The starting design is a 64-residue, three-helix minibinder that lies against an SMI1/KNR4 family protein from Lachnospiraceae. Nothing here comes from a measurement; every structure and every effect on binding is predicted.

Target sequence: MIDKFISCMKEQGWTVERNEKQRFCLPEPMKSRYTGYPESWVEFVSIVKSMIRGDERAWFLCSEDYDMQGDKAWQWNEWELLSLKAAENDAVWKDEIRKFWDGHLPVFLSLEGGYAYYAISIKEGSIVYGSEPEFEECQTVADSFENFMEKIISKKIRL

Starting binder: MLSRRETRDQIRDEWRRLRLVIILYRTIKRDHPGSPAGRLTFREFAAALDAAGVTNDDLERMRA

Folding the sequences together gives this model.
């Protein structure tokens, strides 16, 4: 599956780098926050070091993006941070934002036409899509990370 | 009292700027990594744009 997906993405003009032979583990604080994330996604981020659209305006979050070391232009949870800043004077709203993101692990970023993401729903294992301005108002687009890749290959989802 | 939507709308110009700066930074890192701008951290790059008075309209023109 992963090799087929990589070949498909390269054919669509995405730049893909493969990882060294190491199993990926989420670093803290994400490891403590997210439990039960799917094996298909772990396999993906273990094999894929980077997967970036040719225009640099969309990419999958990969191992370096979850590494908290260094100065990054985009935090792995930037949508949450943007929402929390907007809600800074509303404790109830901030709690709702945190609860949403406790259940959703972002895996893909788009900057085209506004901030957008795809994320894993930890409870359901499904993939959701959300975009600015109401990031936490998302829709389910795939039943699993594997189904998400299948829909991209079959062009039912266009990145 | 502002609604949640109205509150987010007030800061969307800042969100748009952040997106434009990220796109420009990534393009420079890809195409000109050895240039003075290409050697900056993201925070240094964003601060330099602010100090120079670069507007969102300027950033849109640079993106095109």
């Amino acid at each position: 599956m992963i090799d087929k997906f990589i070949s498909c993405m390269k054919e669509q003009g995405w730049t893909v780098e493969r990882n060294e032979k190491q199993r990926f583990c989420l670093p803290e604080p994400m490891k403590s926050r997210y439990t039960g994330y799917p094996e298909s996604w772990v396999e993906f981020v273990s094999i894929v070091k980077s997967m970036i659209r040719g225009d640099e305006r969309a990419w999958f979050l990969c191992s370096e993006d979850y590494d908290m070391q260094g100065d990054k232009a985009w935090q792995w949870n930037e949508w949450e941070l943007l929402s929390l800043k907007a809600a800074e004077n509303d404790a109830v709203w901030k709690d709702e934002i945190r609860k949403f993101w406790d259940g959703h692990l972002p895996v893909f970023l788009s900057l085209e036409g506004g901030y957008a993401y795809y994320a894993i729903s930890i409870k359901e294992g499904s993939i959701v899509y959300g975009s600015e301005p109401e990031f936490e108002e998302c829709q389910t687009v795939a039943d699993s990370f594997e189904n998400f890749m299948e829909k991209i290959i079959s062009k039912k989802i266009r990145l | 009292m502002l609604s949640r939507r109205e509150t987010r709308d007030q800061i969307r110009d800042e969100w748009r700027r952040l997106r434009l700066v990220i796109i420009l930074y990534r393009t420079i890192k890809r195409d000109h990594p050895g240039s003075p701008a290409g050697r900056l951290t993201f925070r240094e790059f964003a601060a330099a744009l602010d100090a120079a008075g670069v507007t969102n309209d300027d950033l849109e023109r640079m993106r095109a």

The binder's first helix makes most of the contacts. At one end, its Arg4, Thr7 and Arg8 gather around target Trp93. In the middle, its Trp15 and Arg19 meet the target loops bearing Tyr115 and Glu132, and farther along, its Arg26 and Arg30 reach target Glu56. Each round modifies the best design so far, called the reference.

## Round 1: R5K

Does the R5K variant lose affinity for the target? No, predicted affinity is preserved. Binder Arg5 forms a salt bridge with target Glu134, which lysine only grazes, and binder Arg19 loses its hydrogen bond to the backbone of target Leu111. These losses appear tolerable, but without a gain the reference stands.

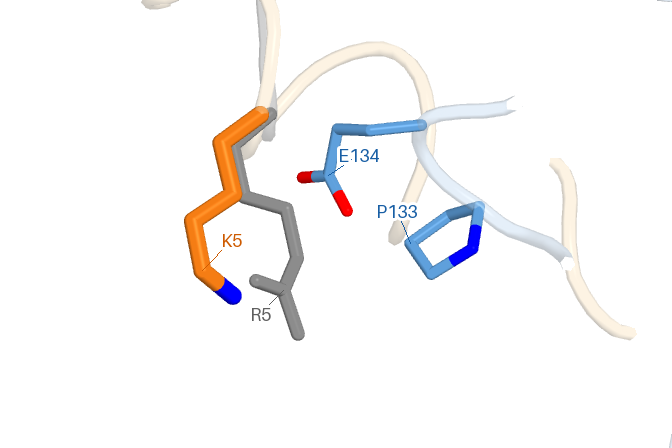
R5K beside target Pro133 and Glu134, with the old side chain gray, the new one orange and target residues blue. These views use one predicted model apiece and draw its polar contacts as dashes; the text counts only contacts that most of the models share.

## Round 2: R8M

Any binding penalty from R8M? Yes, a penalty is predicted. Binder Arg8 hydrogen-bonds to target Ser83 and the Pro133 backbone, rests against Trp93, Pro133 and Glu134, and pairs with Glu136. The variant cannot be placed reliably, but methionine lacks arginine's charge and hydrogen-bond donors, so it probably cannot sustain that network. Arginine stays.

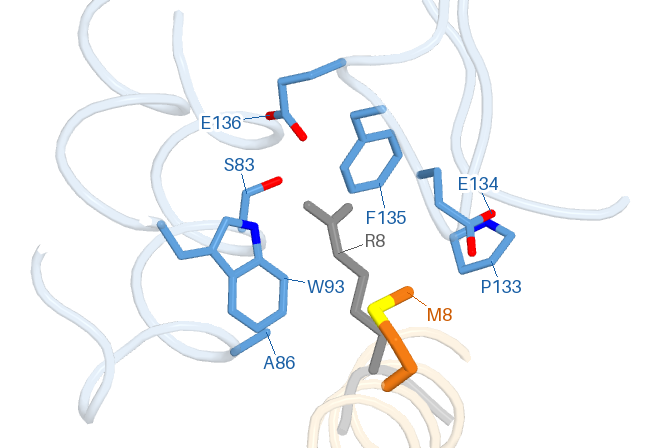
R8M laid onto the earlier design's pose, near target Ser83, Trp93, Pro133 and Glu136.

## Round 3: R19F

Is binding gained or reduced with R19F? Reduced, by prediction. Binder Arg19 lies against target Leu111, Gly114 and Tyr115, hydrogen-bonds to the Leu111 backbone and forms a salt bridge with Glu132. Phenylalanine offers this site no polar group, which may matter, although its placement is too uncertain to tell. The substitution is dropped.

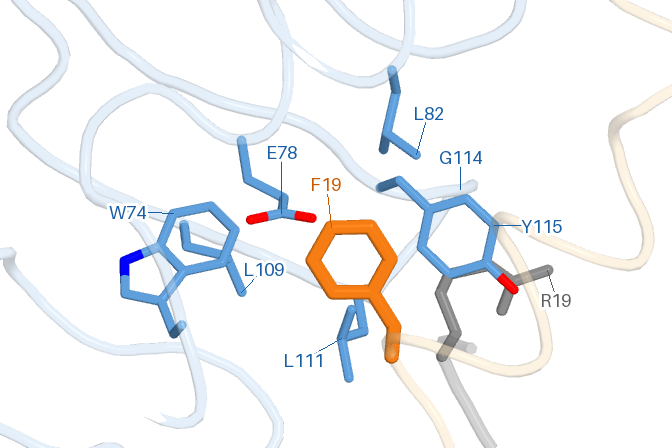
R19F with target residues including Leu111, Gly114 and Tyr115.

## Round 4: R12F/F42N

Would R12F/F42N strengthen the binder's grip? No, the modelled grip weakens. Binder Arg12 pairs with target Glu132 and leans on Pro133, while binder Phe42, in the second helix, covers target Ala73. With no dependable structure for the variant, the loss of a charge cannot be separated from the loss of a nonpolar contact. Neither substitution is kept.

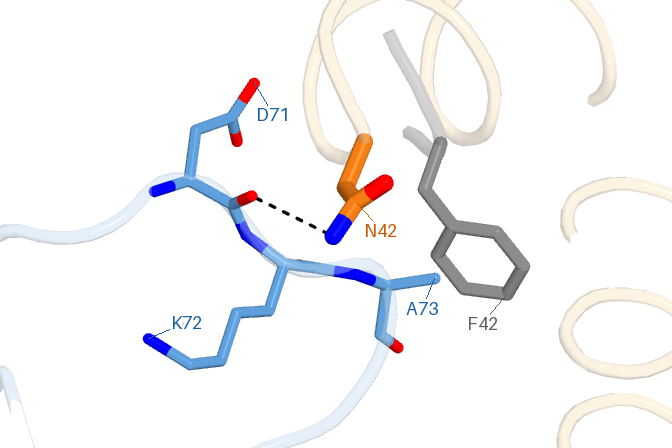
F42N near target Asp71, Lys72 and Ala73.

## Round 5: T27L

Does T27L represent an improvement in binding? Yes, a large predicted improvement. Binder Thr27, late in the first helix, has no lasting contact with the target, whereas leucine settles against target Glu56. Even a charged residue has nonpolar carbons to cover, and leucine also favors a helix more than threonine does; both effects may contribute. This variant becomes the reference.

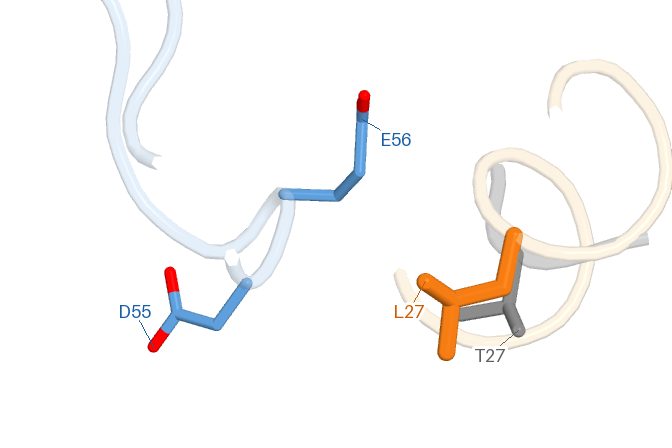
T27L beside target Asp55 and Glu56.

## Round 6: R5N

Does R5N make this a better binder? No, it is predicted to make a worse one. In the current reference, binder Arg5 rests on target Pro133, but asparagine finds no steady partner. Binder Arg8 and Arg12 also lose their salt bridges to target Glu134 and Glu132, respectively. Since lysine was tolerated, a long, positive side chain may suit this acidic neighborhood. Arginine remains.

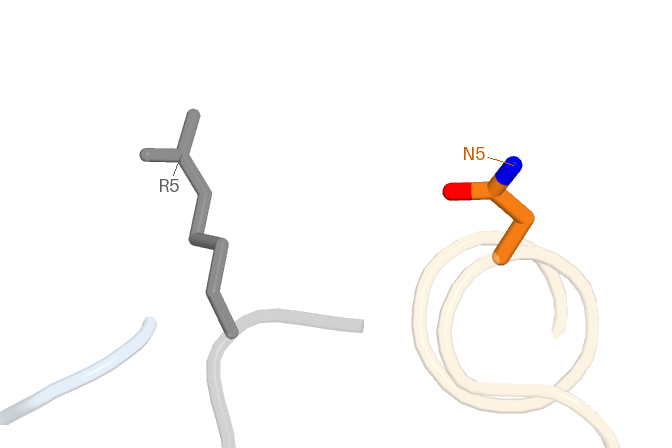
R5N with the old binder laid onto the new pose and no target residue near enough to draw.

## Round 7: I22K

Does the I22K variant lose affinity? Yes, predicted affinity falls sharply. Binder Ile22 sits against target Ala73 and Leu111. Lysine gives up the Leu111 contact, though it touches target Trp74, hydrogen-bonds to the Ala73 backbone and pairs with Glu78. Meanwhile, binder Arg19 and Arg30 lose their hydrogen bonds to the target backbone. The new polar contacts probably cannot repay those losses and the cost of putting a charge in a nonpolar spot, so isoleucine stays.

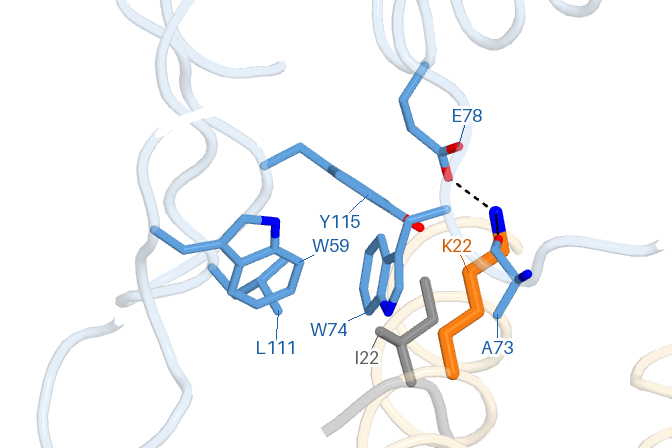
I22K among target Ala73, Trp74, Glu78 and Leu111.

## Round 8: L18K

Any binding penalty from L18K? None; the prediction is a bonus. In the reference, binder Leu18, midway along the first helix, only brushes target Glu78 and Tyr115. Lysine makes a salt bridge with that glutamate. It is the same partner as in the previous round, but here little packing is sacrificed to reach it, which may explain the difference. L18K joins the reference.

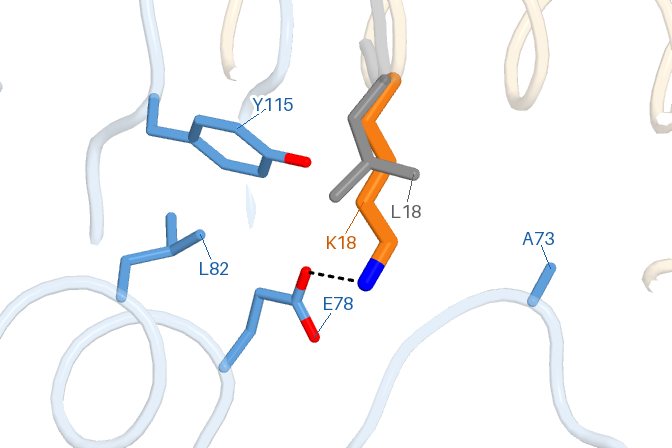
L18K near target Glu78, Leu82 and Tyr115.

## Round 9: D9E/R63V

Is binding gained or reduced with D9E/R63V? Gained, as computed. Binder position 9 hardly reaches target Pro133 with either acid. In the binder's third helix, Arg63 sits close to the likewise positive Arg57 of the target; with valine, that repulsion gives way to a backbone hydrogen bond. This is a plausible source of the gain, but neither substitution is tested alone. Both are carried forward.

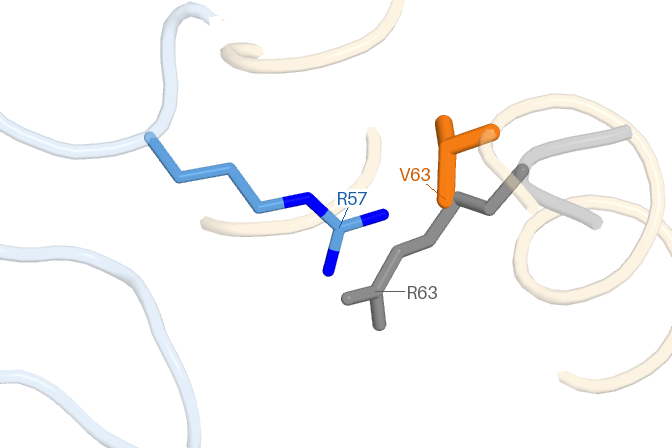
R63V beside target Arg57.

## Round 10: R12M

Would R12M strengthen the grip on the target? No, predicted binding stays roughly where it was. Methionine keeps binder Arg12's packing against target Glu132 and Pro133 without the salt bridge, and binder Thr41 loses a hydrogen bond to target Asp71. Packing may therefore count for more than charge at position 12. The reference is unchanged.

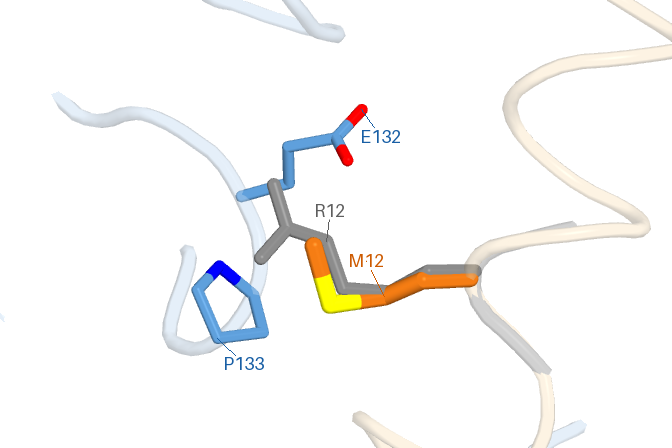
R12M against target Glu132 and Pro133.

## Round 11: R19Y

Does R19Y represent an improvement in binding? No, computed binding is neither better nor worse. Tyrosine retains binder Arg19's contacts with target Leu111, Gly114 and Tyr115, while losing the hydrogen bond and salt bridge. Its broad ring may compensate. Phenylalanine fared worse, perhaps for lack of a polar tip or because it was tried in an earlier design; the contacts do not settle this. Arginine is retained.

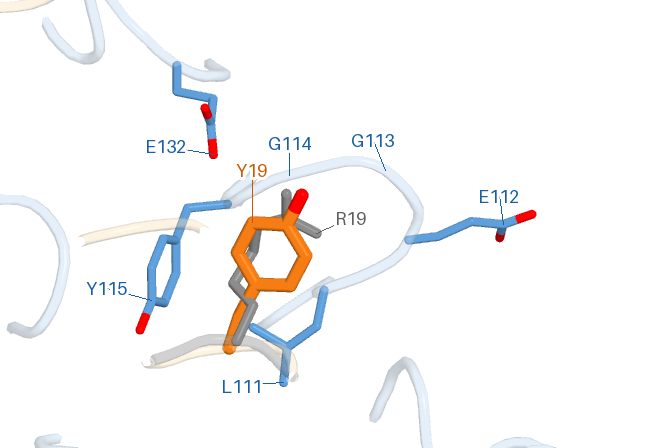
R19Y near target Leu111, Gly114, Tyr115 and Glu132.

## Round 12: I23V

Does I23V make this a better binder? No, it is expected to be no different. At binder position 23, isoleucine and valine both lie against target Arg57 and Leu111, so isoleucine's extra carbon seems to add little. The reference holds.

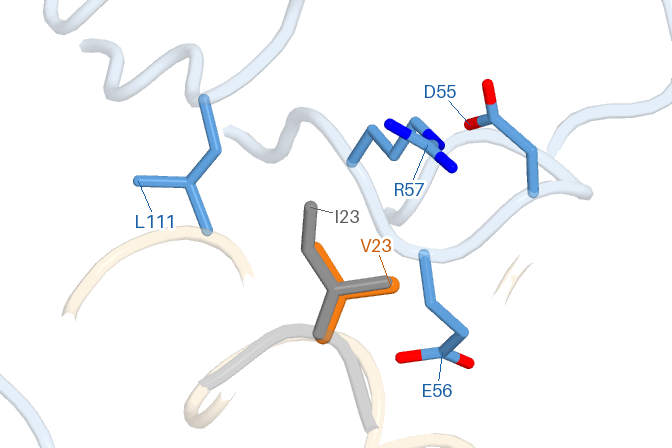
I23V beside target Arg57 and Leu111.

## Round 13: E9K/V63A

Does the E9K/V63A variant lose affinity? Yes, predicted affinity drops. Lysine loses binder Glu9's faint contact with target Pro133, and binder Arg12 stops packing against target Glu132. Alanine preserves binder Val63's backbone hydrogen bond to target Arg57. Another positive charge on an arginine-rich helix could be responsible, as could the smaller side chain at 63. The pair is set aside.

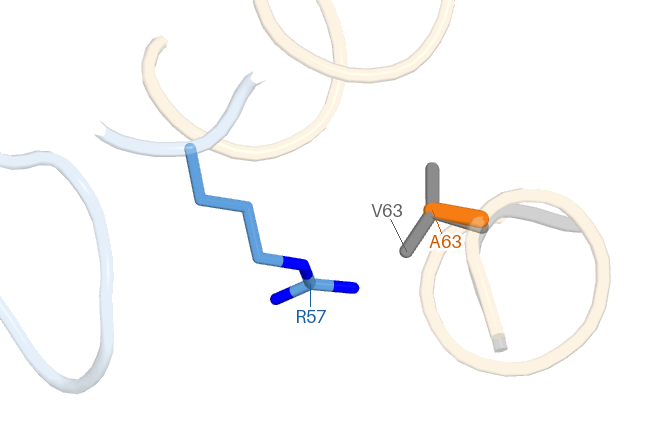
V63A beside target Arg57.

## Round 14: R19V

Any binding penalty from R19V? Yes, there is a computed penalty. Like tyrosine, valine touches target Leu111, Gly114 and Tyr115 but lacks binder Arg19's polar bonds. Being much smaller, and less suited to a helix than arginine, it probably offers too little in return. Binder Arg26 gains a hydrogen bond to the backbone of target Glu56, yet the reference remains ahead.

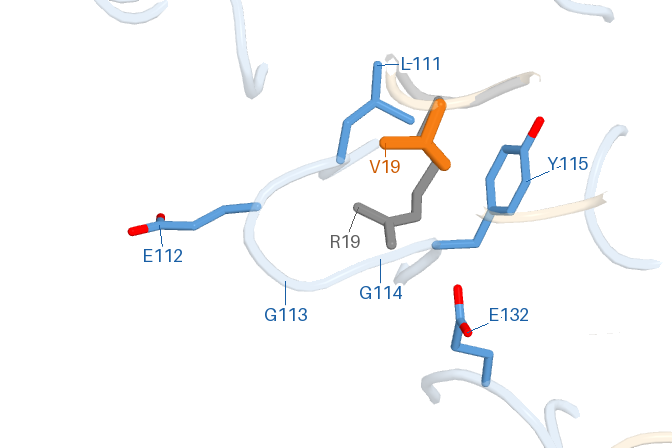
R19V near target Leu111, Gly114, Tyr115 and Glu132.

## Round 15: R8N/R19D

Is binding gained or reduced with R8N/R19D? Greatly reduced, by prediction. Binder Asn8 still reaches target Trp93 and Pro133, but loses arginine's bonds to Ser83, Glu134 and Glu136. Binder Asp19 hydrogen-bonds to target Tyr115, yet leaves Leu111 and Gly114 and brings a negative charge near Glu132. Lost attraction and new repulsion probably combine, in unknown shares, and both substitutions are discarded.

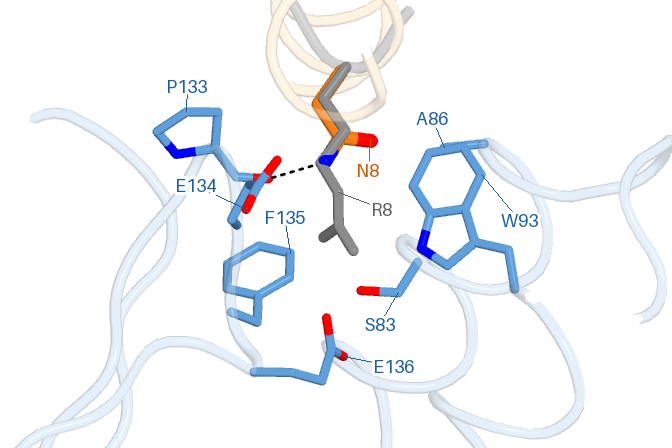
R8N among target Ser83, Trp93, Pro133, Glu134 and Glu136.

## Round 16: W15F

Would W15F strengthen the binder's hold? No, the modelled hold weakens. Binder Trp15 spans target Leu82, Tyr115, Glu132, Pro133 and Phe135, of which phenylalanine reaches only Leu82. Binder Arg12 also loses packing, and binder Arg19 its salt bridge. A new pairing of binder Glu14 with target Lys85 apparently cannot make up for the smaller ring, and tryptophan stays.

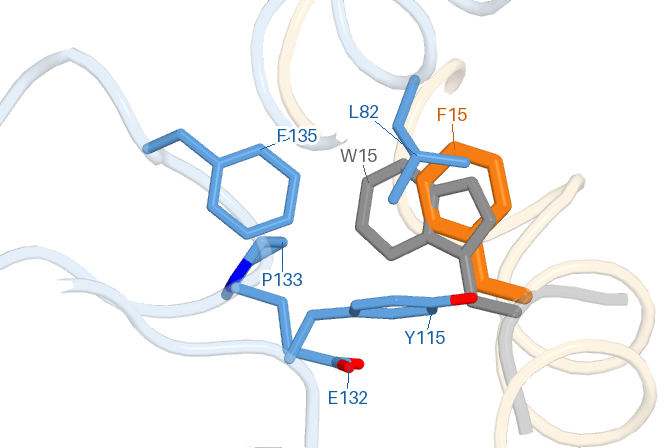
W15F among target Leu82, Tyr115, Glu132, Pro133 and Phe135.

## What the target favors

The best of the series is the round 9 design, carrying D9E/L18K/T27L/R63V. It is predicted to bind far better than the start, and its interface is modelled with confidence.

Final binder: MLSRRETREQIRDEWRRKRLVIILYRLIKRDHPGSPAGRLTFREFAAALDAAGVTNDDLERMVA

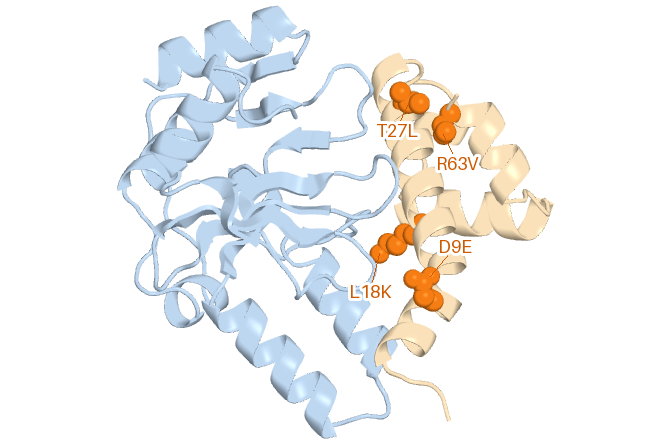
The final complex, with the target pale blue, the binder pale orange and the D9E/L18K/T27L/R63V side chains as orange spheres.

The predictions favor a helix anchored by binder Arg8, among target Ser83, Glu134 and Glu136, and by binder Trp15, between target Leu82, Tyr115 and Phe135. They also favor a nonpolar binder Ile22 against target Ala73 and Leu111, binder Leu27 against target Glu56, and binder Lys18 opposite target Glu78.

Elsewhere on the binder, they allow arginine or lysine at 5, arginine or methionine at 12, arginine or tyrosine at 19, and isoleucine or valine at 23. Glu9 and Val63 are supported only as a pair.

They argue against methionine at binder position 8, asparagine at 5, a smaller ring at 15, valine or phenylalanine at 19, and lysine at 22. More tentatively, they discourage like charges beside target Glu132 or Arg57. A new salt bridge seems most useful where it leaves the existing packing intact.